Student: The target is the archaeal 50S ribosomal protein L18e: MTKTNKEVLQMITNLKNMESKLISRVADEISRTGKKGREVNLTRLNRFTKENETIIVPGKVLGGGDIDHKITISALKFSRGALSKLEKSGSKIVPLYELMKEPVQGKKIRIIG

The starting nanobody, numbered sequentially rather than by an antibody scheme, is: QVQLVESGGGSVQAGGSLRLSCAASGSSFRIILMGWYRQAPGKQRELVAAISSRGSTNYADFVKGRFTISRDNAKNTVYLQMNSLKPEDTAVYYCKALALNRSNPNELYIYWGQGTQVTVSS

The predicted pose of the binder on its target:
Amino acid sequence: MTKTNKEVLQMITNLKNMESKLISRVADEISRTGKKGREVNLTRLNRFTKENETIIVPGKVLGGGDIDHKITISALKFSRGALSKLEKSGSKIVPLYELMKEPVQGKKIRIIG
Amino acid sequence: QVQLVESGGGSVQAGGSLRLSCAASGSSFRIILMGWYRQAPGKQRELVAAISSRGSTNYADFVKGRFTISRDNAKNTVYLQMNSLKPEDTAVYYCKALALNRSNPNELYIYWGQGTQVTVSS
């Protein structure tokens, strides 16, 4: 119980590694040509998403532009600007492995890339 | 819709082996990833192994080479070969699929099987 800041840190590191591999695998399956969105800014997210949607970006989310509604979003990376603006909009940033283990049958997730 | 049917669960002594199967059916979707998750009582579901349509695999660290995921594309079926089973592997094992809607390919859906019980006794 108390041991273990080191064990907790190792678990967190392992989860981040699995997260990166999982997002990369999803990105690979969506993009079969090697041409894929690596970076998505908030202007694009704002334009192509609606409030309360669940989103995967198979790449990095950048802070360019603004978003005026809340979403639930998972991505490989977020810039500091993107994190700040997503928080301000009430959006939730969620690790992909948490989305993937959610026990809701037929959960819909949109891909922006 | 995608339907997932698991089989192969059961009871086994520690050190034993089991082979789980999950058959996927459905015509309106392209399945891009399938995998196995497990859930012990009072715990969250956790990834065991996943395999992409191209055969790329991903394993949780606790597997440590004891389990192997494989895929038969002709039967749209995934398998989990579980060797050197330990009591801590006791859980309900769920098959999961990620599927793209063929009519709306920017929509991804998560489907689950009903689960199959694996019990490993000392």

Tutor: Every structure and outcome here is computed, with no experimental confirmation.

Student: Up, down or flat: predicted binding after the binder mutations S53P and I110E?

Tutor: Far down, with no reliable placement on the target. In the parent, our best design so far, S53 in CDR2 hydrogen-bonds to target E29 and R32, while I110 in CDR3 rests against target M100 and I109. Proline removes a hydroxyl and glutamate brings charge to a greasy patch, so either could be responsible.

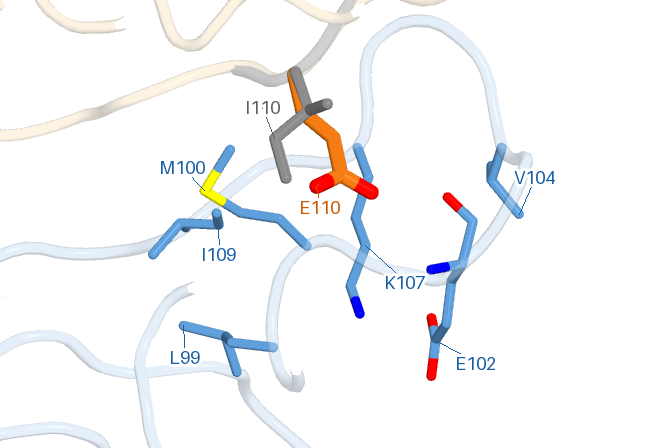
I110E near target M100 and I109, with the old side chain gray, the new one orange and target residues blue. These views use one predicted model apiece and draw its polar contacts as dashes; the text counts only contacts that most of the models share.

Student: How does a candidate with L33Y and Y109G compare with the parent?

Tutor: It is predicted to underperform badly, and its position is uncertain. L33 in CDR1 only grazes target L22 and M100, and Y109 in CDR3 lies against target K108. Tyrosine may crowd the first site, while glycine strips the second of its side chain.

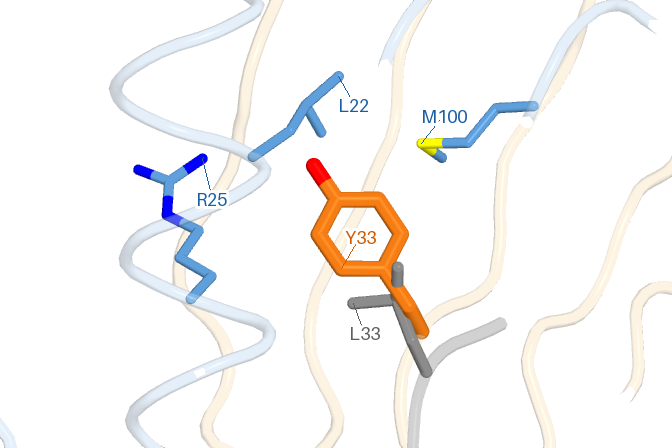
L33Y beside target L22, R25 and M100.

Student: Say we introduce N106Y and Y111D in CDR3. Gain, loss or no real change?

Tutor: A large predicted loss. Y106 keeps the backbone hydrogen bond with target I111. D111 trades tyrosine's packing against target G106 for hydrogen bonds to target Q105 and G106. Those apparently don't compensate, and CDR2 also loses contacts with target R25.

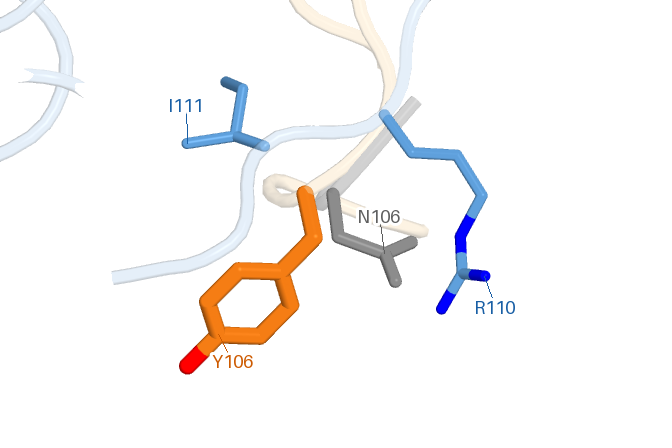
N106Y beside target R110 and I111.

Student: Do S56Q and L98I hurt binding?

Tutor: Yes, predicted binding suffers greatly. Yet Q56 in CDR2 still touches target R25, and I98 in CDR3 still touches target M100, as their predecessors do. The contacts don't explain this drop.

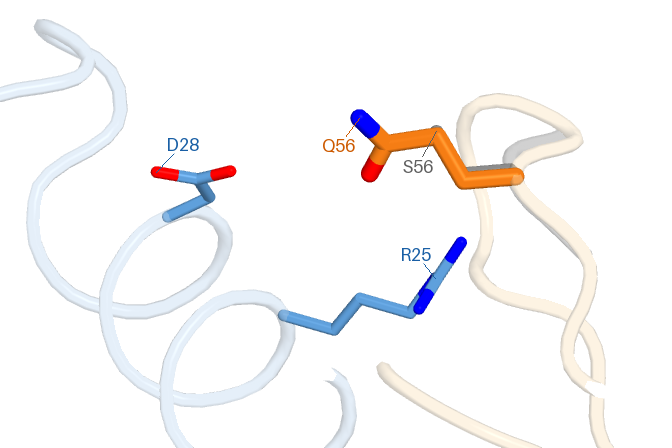
S56Q near target R25 and D28.

Student: With L108E and Y109I, does the binder hold on any differently?

Tutor: Yes, its modelled hold is much weaker. L108 nestles against target I109 and I111, whereas E108 turns to target S20, K21 and L22. The binder's I109 keeps tyrosine's contact with target K108, but the pose shifts and contacts with target E29 and R25 disappear. A charge may be unsuited to leucine's hydrophobic site.

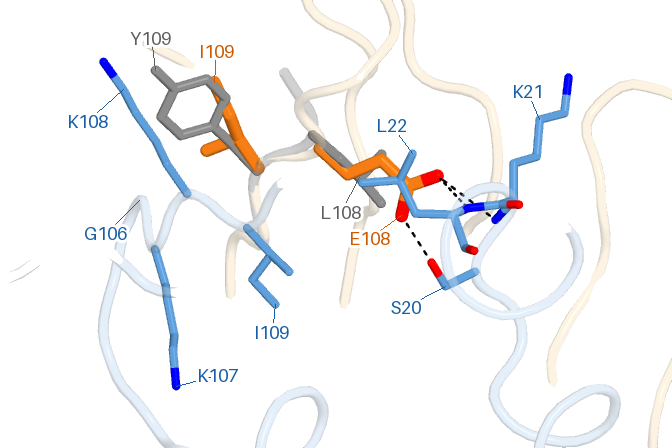
L108E and Y109I near target S20, K21, L22 and K108, with the parent overlaid on the new pose.

Student: Should S53I with Y111N be avoided?

Tutor: Yes, predicted binding drops. I53 touches target E29 but cannot make serine's side-chain hydrogen bonds to that residue and target R32. N111 gives up the packing against target G106 and bonds to target Q105 instead. Either exchange could be costly.

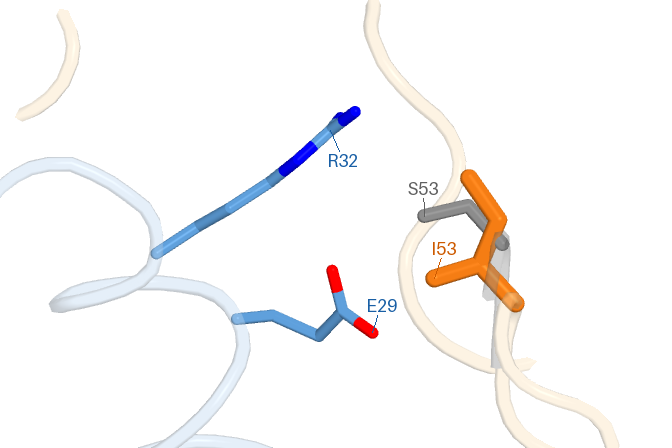
S53I beside target E29 and R32.

Student: Which way does predicted binding go after N58S and Y111S?

Tutor: Sharply down, with no dependable pose. N58 in CDR2 only brushes the target helix around L22 and R25. Losing the Y111 ring beside target G106 is a plausible cause, though this candidate cannot separate the two.

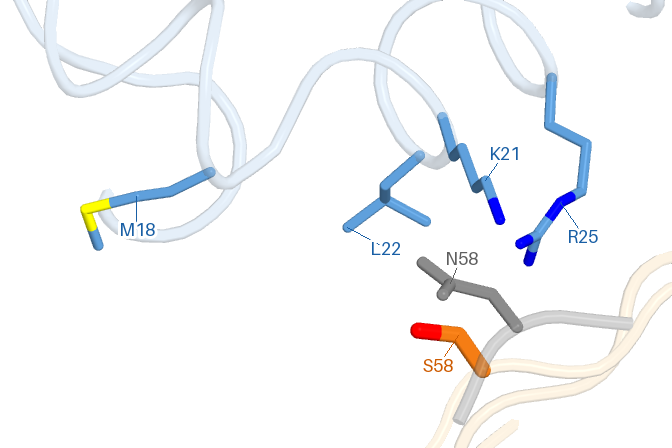
N58S near target M18, K21, L22 and R25.

Student: How do S56D and Y111Q measure up against the parent?

Tutor: They are expected to fall far short, and the placement is doubtful. Aspartate might seem a good partner for target R25, which S56 touches, but no pairing can be established. Every polar replacement for Y111 so far accompanies a loss, suggesting that its ring matters.

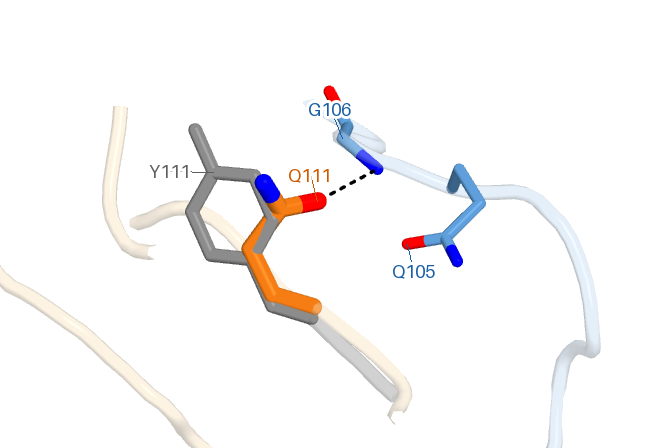
Y111Q beside target Q105 and G106.

Student: Suppose we make R54D and N106G. Gain, loss or neither?

Tutor: A predicted loss. R54 in CDR2 forms a salt bridge with target E29 and bonds to the backbone of target D28. D54 makes no lasting contact, perhaps repelled by those acids. G106 keeps the backbone bond with target I111, though CDR2 loses contacts with target R25.

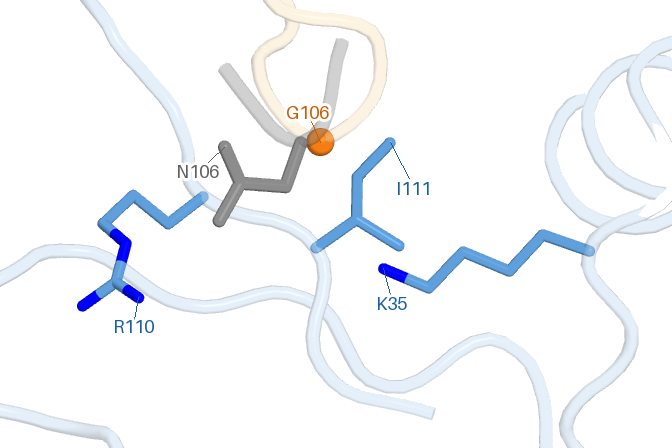
N106G near target K35, R110 and I111.

Student: Would R30W and L98F harm binding?

Tutor: Yes, severely in the prediction, which finds no convincing arrangement. R30 in CDR1 bonds to the backbone of target E29, despite sitting near the like-charged target R32, and L98 meets target M100. The bulky rings may fit poorly, although the earlier loss with isoleucine at 98 hints that shape matters too.

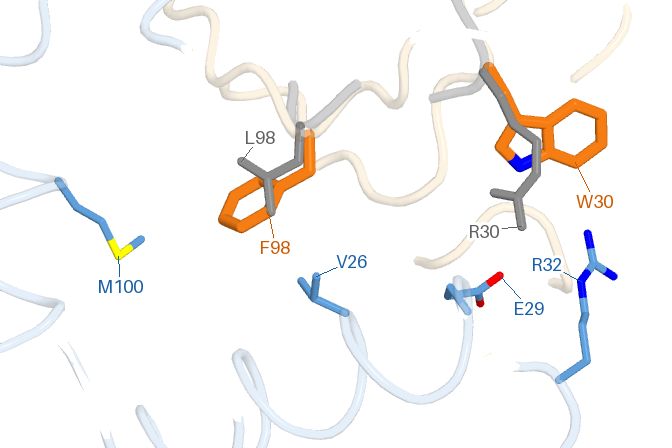
L98F and R30W near target V26, E29, R32 and M100.

Student: Do E107Y and I110T in CDR3 change the grip?

Tutor: Yes, it is predicted to hold on better, and this becomes the parent. Y107 gives up glutamate's salt bridge with target K108 but lies against both K108 and R110, hydrogen-bonding to the latter. Aromatic rings often suit such long basic side chains. T110 sheds isoleucine's hydrophobic contacts yet keeps the backbone bonds with target G106 and K107. Neither mutation can take sole credit.

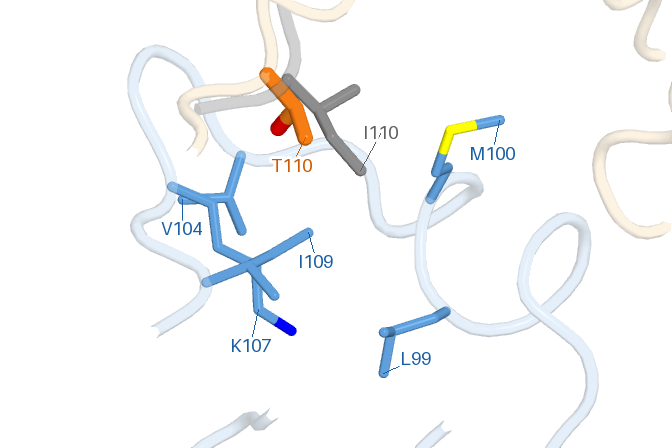
I110T near target M100, K107 and I109.

Student: Should we steer clear of N101P and N106D?

Tutor: No, they boost predicted binding, and both carry forward. D106 keeps the backbone bond with target I111 and adds a salt bridge to target K36, which may explain the gain. CDR3 position 101 has no persistent contact before or after, though proline could stiffen the loop.

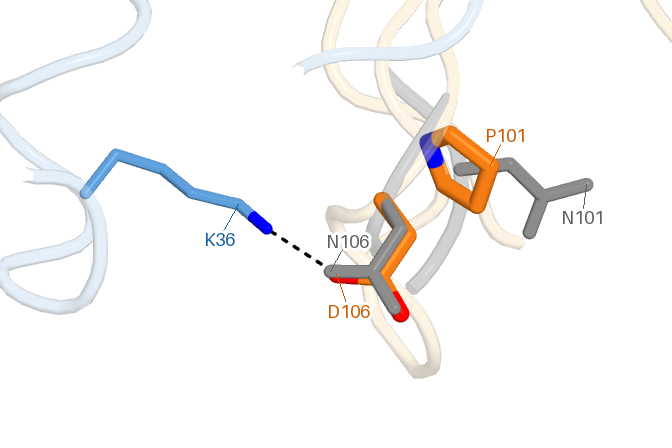
N106D and N101P, with target K36.

Student: Up, down or flat in the predictions for A50I and L108N?

Tutor: Far down, without a trustworthy pose. A50 in CDR2 scarcely reaches target L22, and isoleucine may crowd it. In this parent, L108 sits among target I30, I56 and I111. Asparagine, like glutamate earlier, is probably too polar for that cluster.

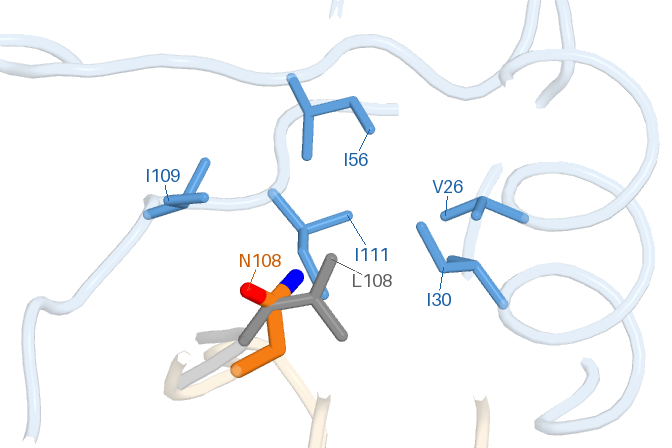
L108N among target I30, I56 and I111, with the variant overlaid on the parent's pose.

Student: How does D106L with Y107Q compare?

Tutor: It is predicted to do much worse and cannot be placed reliably. Leucine removes the charge that pairs with target K36, and glutamine removes the ring against target K108 and R110.

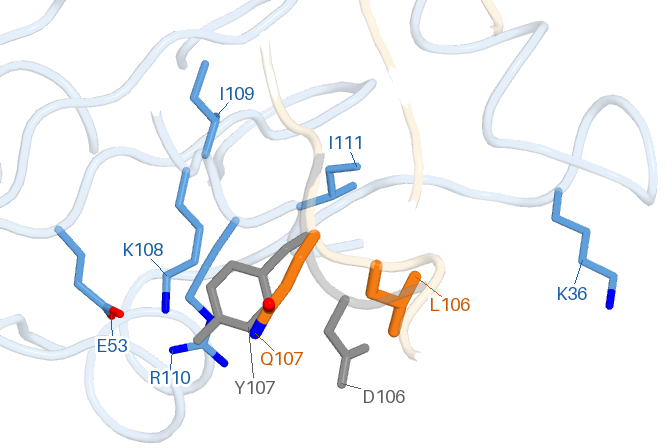
Y107Q and D106L near target K36, K108 and R110.

Student: Say we put I31F and I32R into CDR1. What happens to binding?

Tutor: A predicted gain, giving a new parent. Position 31 has no stable contact either way. The binder's R32 keeps isoleucine's packing against target E29 and adds a hydrogen bond to its backbone. Binder L33 also gains a backbone bond to that glutamate, while binder R30 leaves it and the like-charged target R32. That rearrangement may be the benefit.

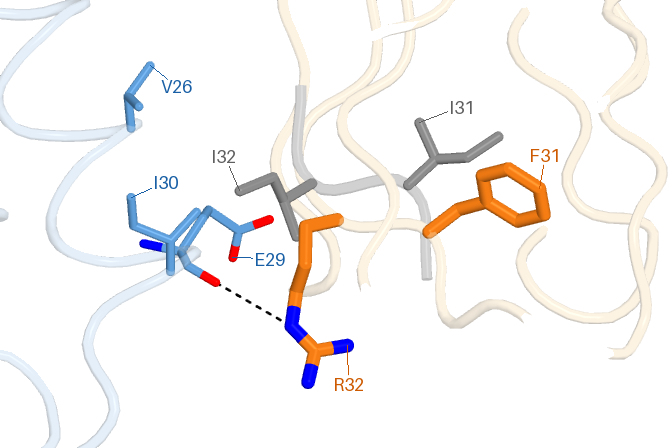
I32R and I31F near target V26, E29 and I30.

Student: Are D106S and Y107N harmful?

Tutor: Yes, modelled binding suffers heavily. D106 pairs with target R32 in this parent, and serine keeps only the backbone bond with target I111. N107 still touches target K108 but loses tyrosine's packing and hydrogen bond with target R110. Backbone pairing alone appears insufficient.

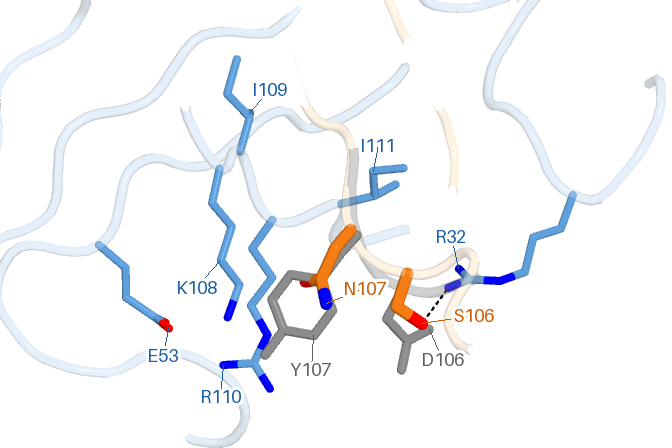
Y107N and D106S near target R32, K108 and R110.

Student: Does the hold change with L33A and Y107H?

Tutor: Yes, it is expected to weaken greatly, and the pose is unresolved. L33 bonds to target E29 through its backbone, which alanine could also do, though leucine may support the loop. Histidine keeps a ring but lacks tyrosine's reach and hydroxyl, possibly needed at target R110.

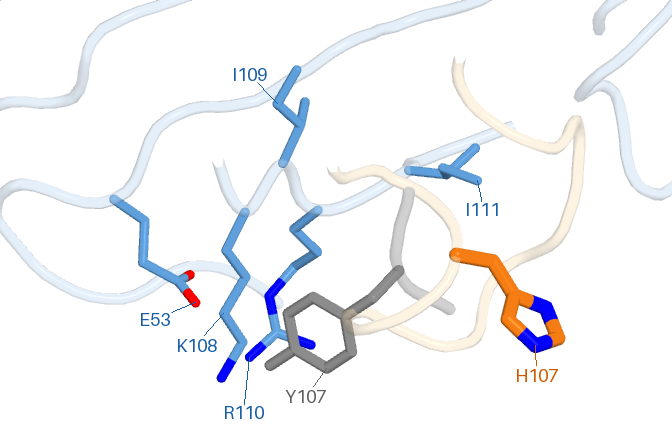
Y107H near target K108 and R110, with the variant overlaid on the parent's pose.

Student: Are Y109P and T110Q best avoided?

Tutor: Yes, predicted binding plunges, with no credible placement. Y109 lies against target K108, and T110 pairs its backbone with target G106 and K107. Proline may distort this strand-like stretch, and glutamine lacks the strand-favoring branching of threonine and isoleucine.

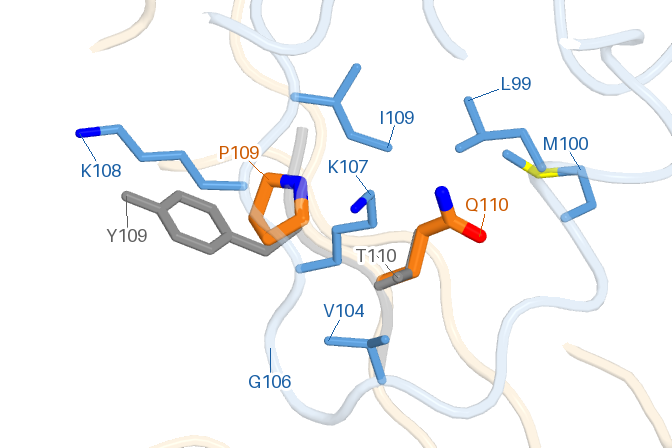
T110Q and Y109P near target G106, K107 and K108, with the variant overlaid on the parent's pose.

Student: Which design is best overall?

Tutor: The one carrying I31F, I32R, N101P, N106D, E107Y and I110T, predicted to bind far better than the start, with a confidently modelled interface: QVQLVESGGGSVQAGGSLRLSCAASGSSFRFRLMGWYRQAPGKQRELVAAISSRGSTNYADFVKGRFTISRDNAKNTVYLQMNSLKPEDTAVYYCKALALPRSNPDYLYTYWGQGTQVTVSS

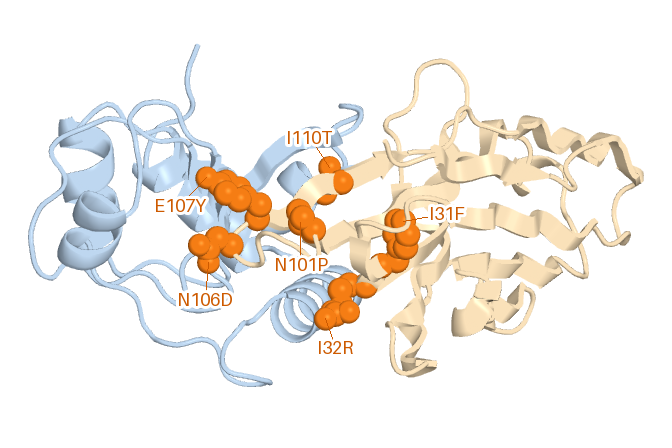
The final complex, with the target pale blue, the binder pale orange and the changed side chains as orange spheres.

Student: So what does this target want from a binder?

Tutor: The predictions favor a CDR3 whose backbone pairs with the target strand from G106 to I111. Along it, they favor aspartate at binder position 106 near basic residues, tyrosines at 107, 109 and 111, leucine at 108 against the target's isoleucines, and threonine at 110.

On the target helix, they favor binder R32, L33 and S53 engaging E29, with binder S56 and N58 beside R25. Binder L98 meets target V26 and M100, while framework Y37, Q44 and W112 hold the target's K101 to Q105 region.

They disfavor polar residues at binder position 108, losing those tyrosines, proline or glycine at 109, and an acid at 54. Because the mutations come in pairs, each single-position preference remains an inference.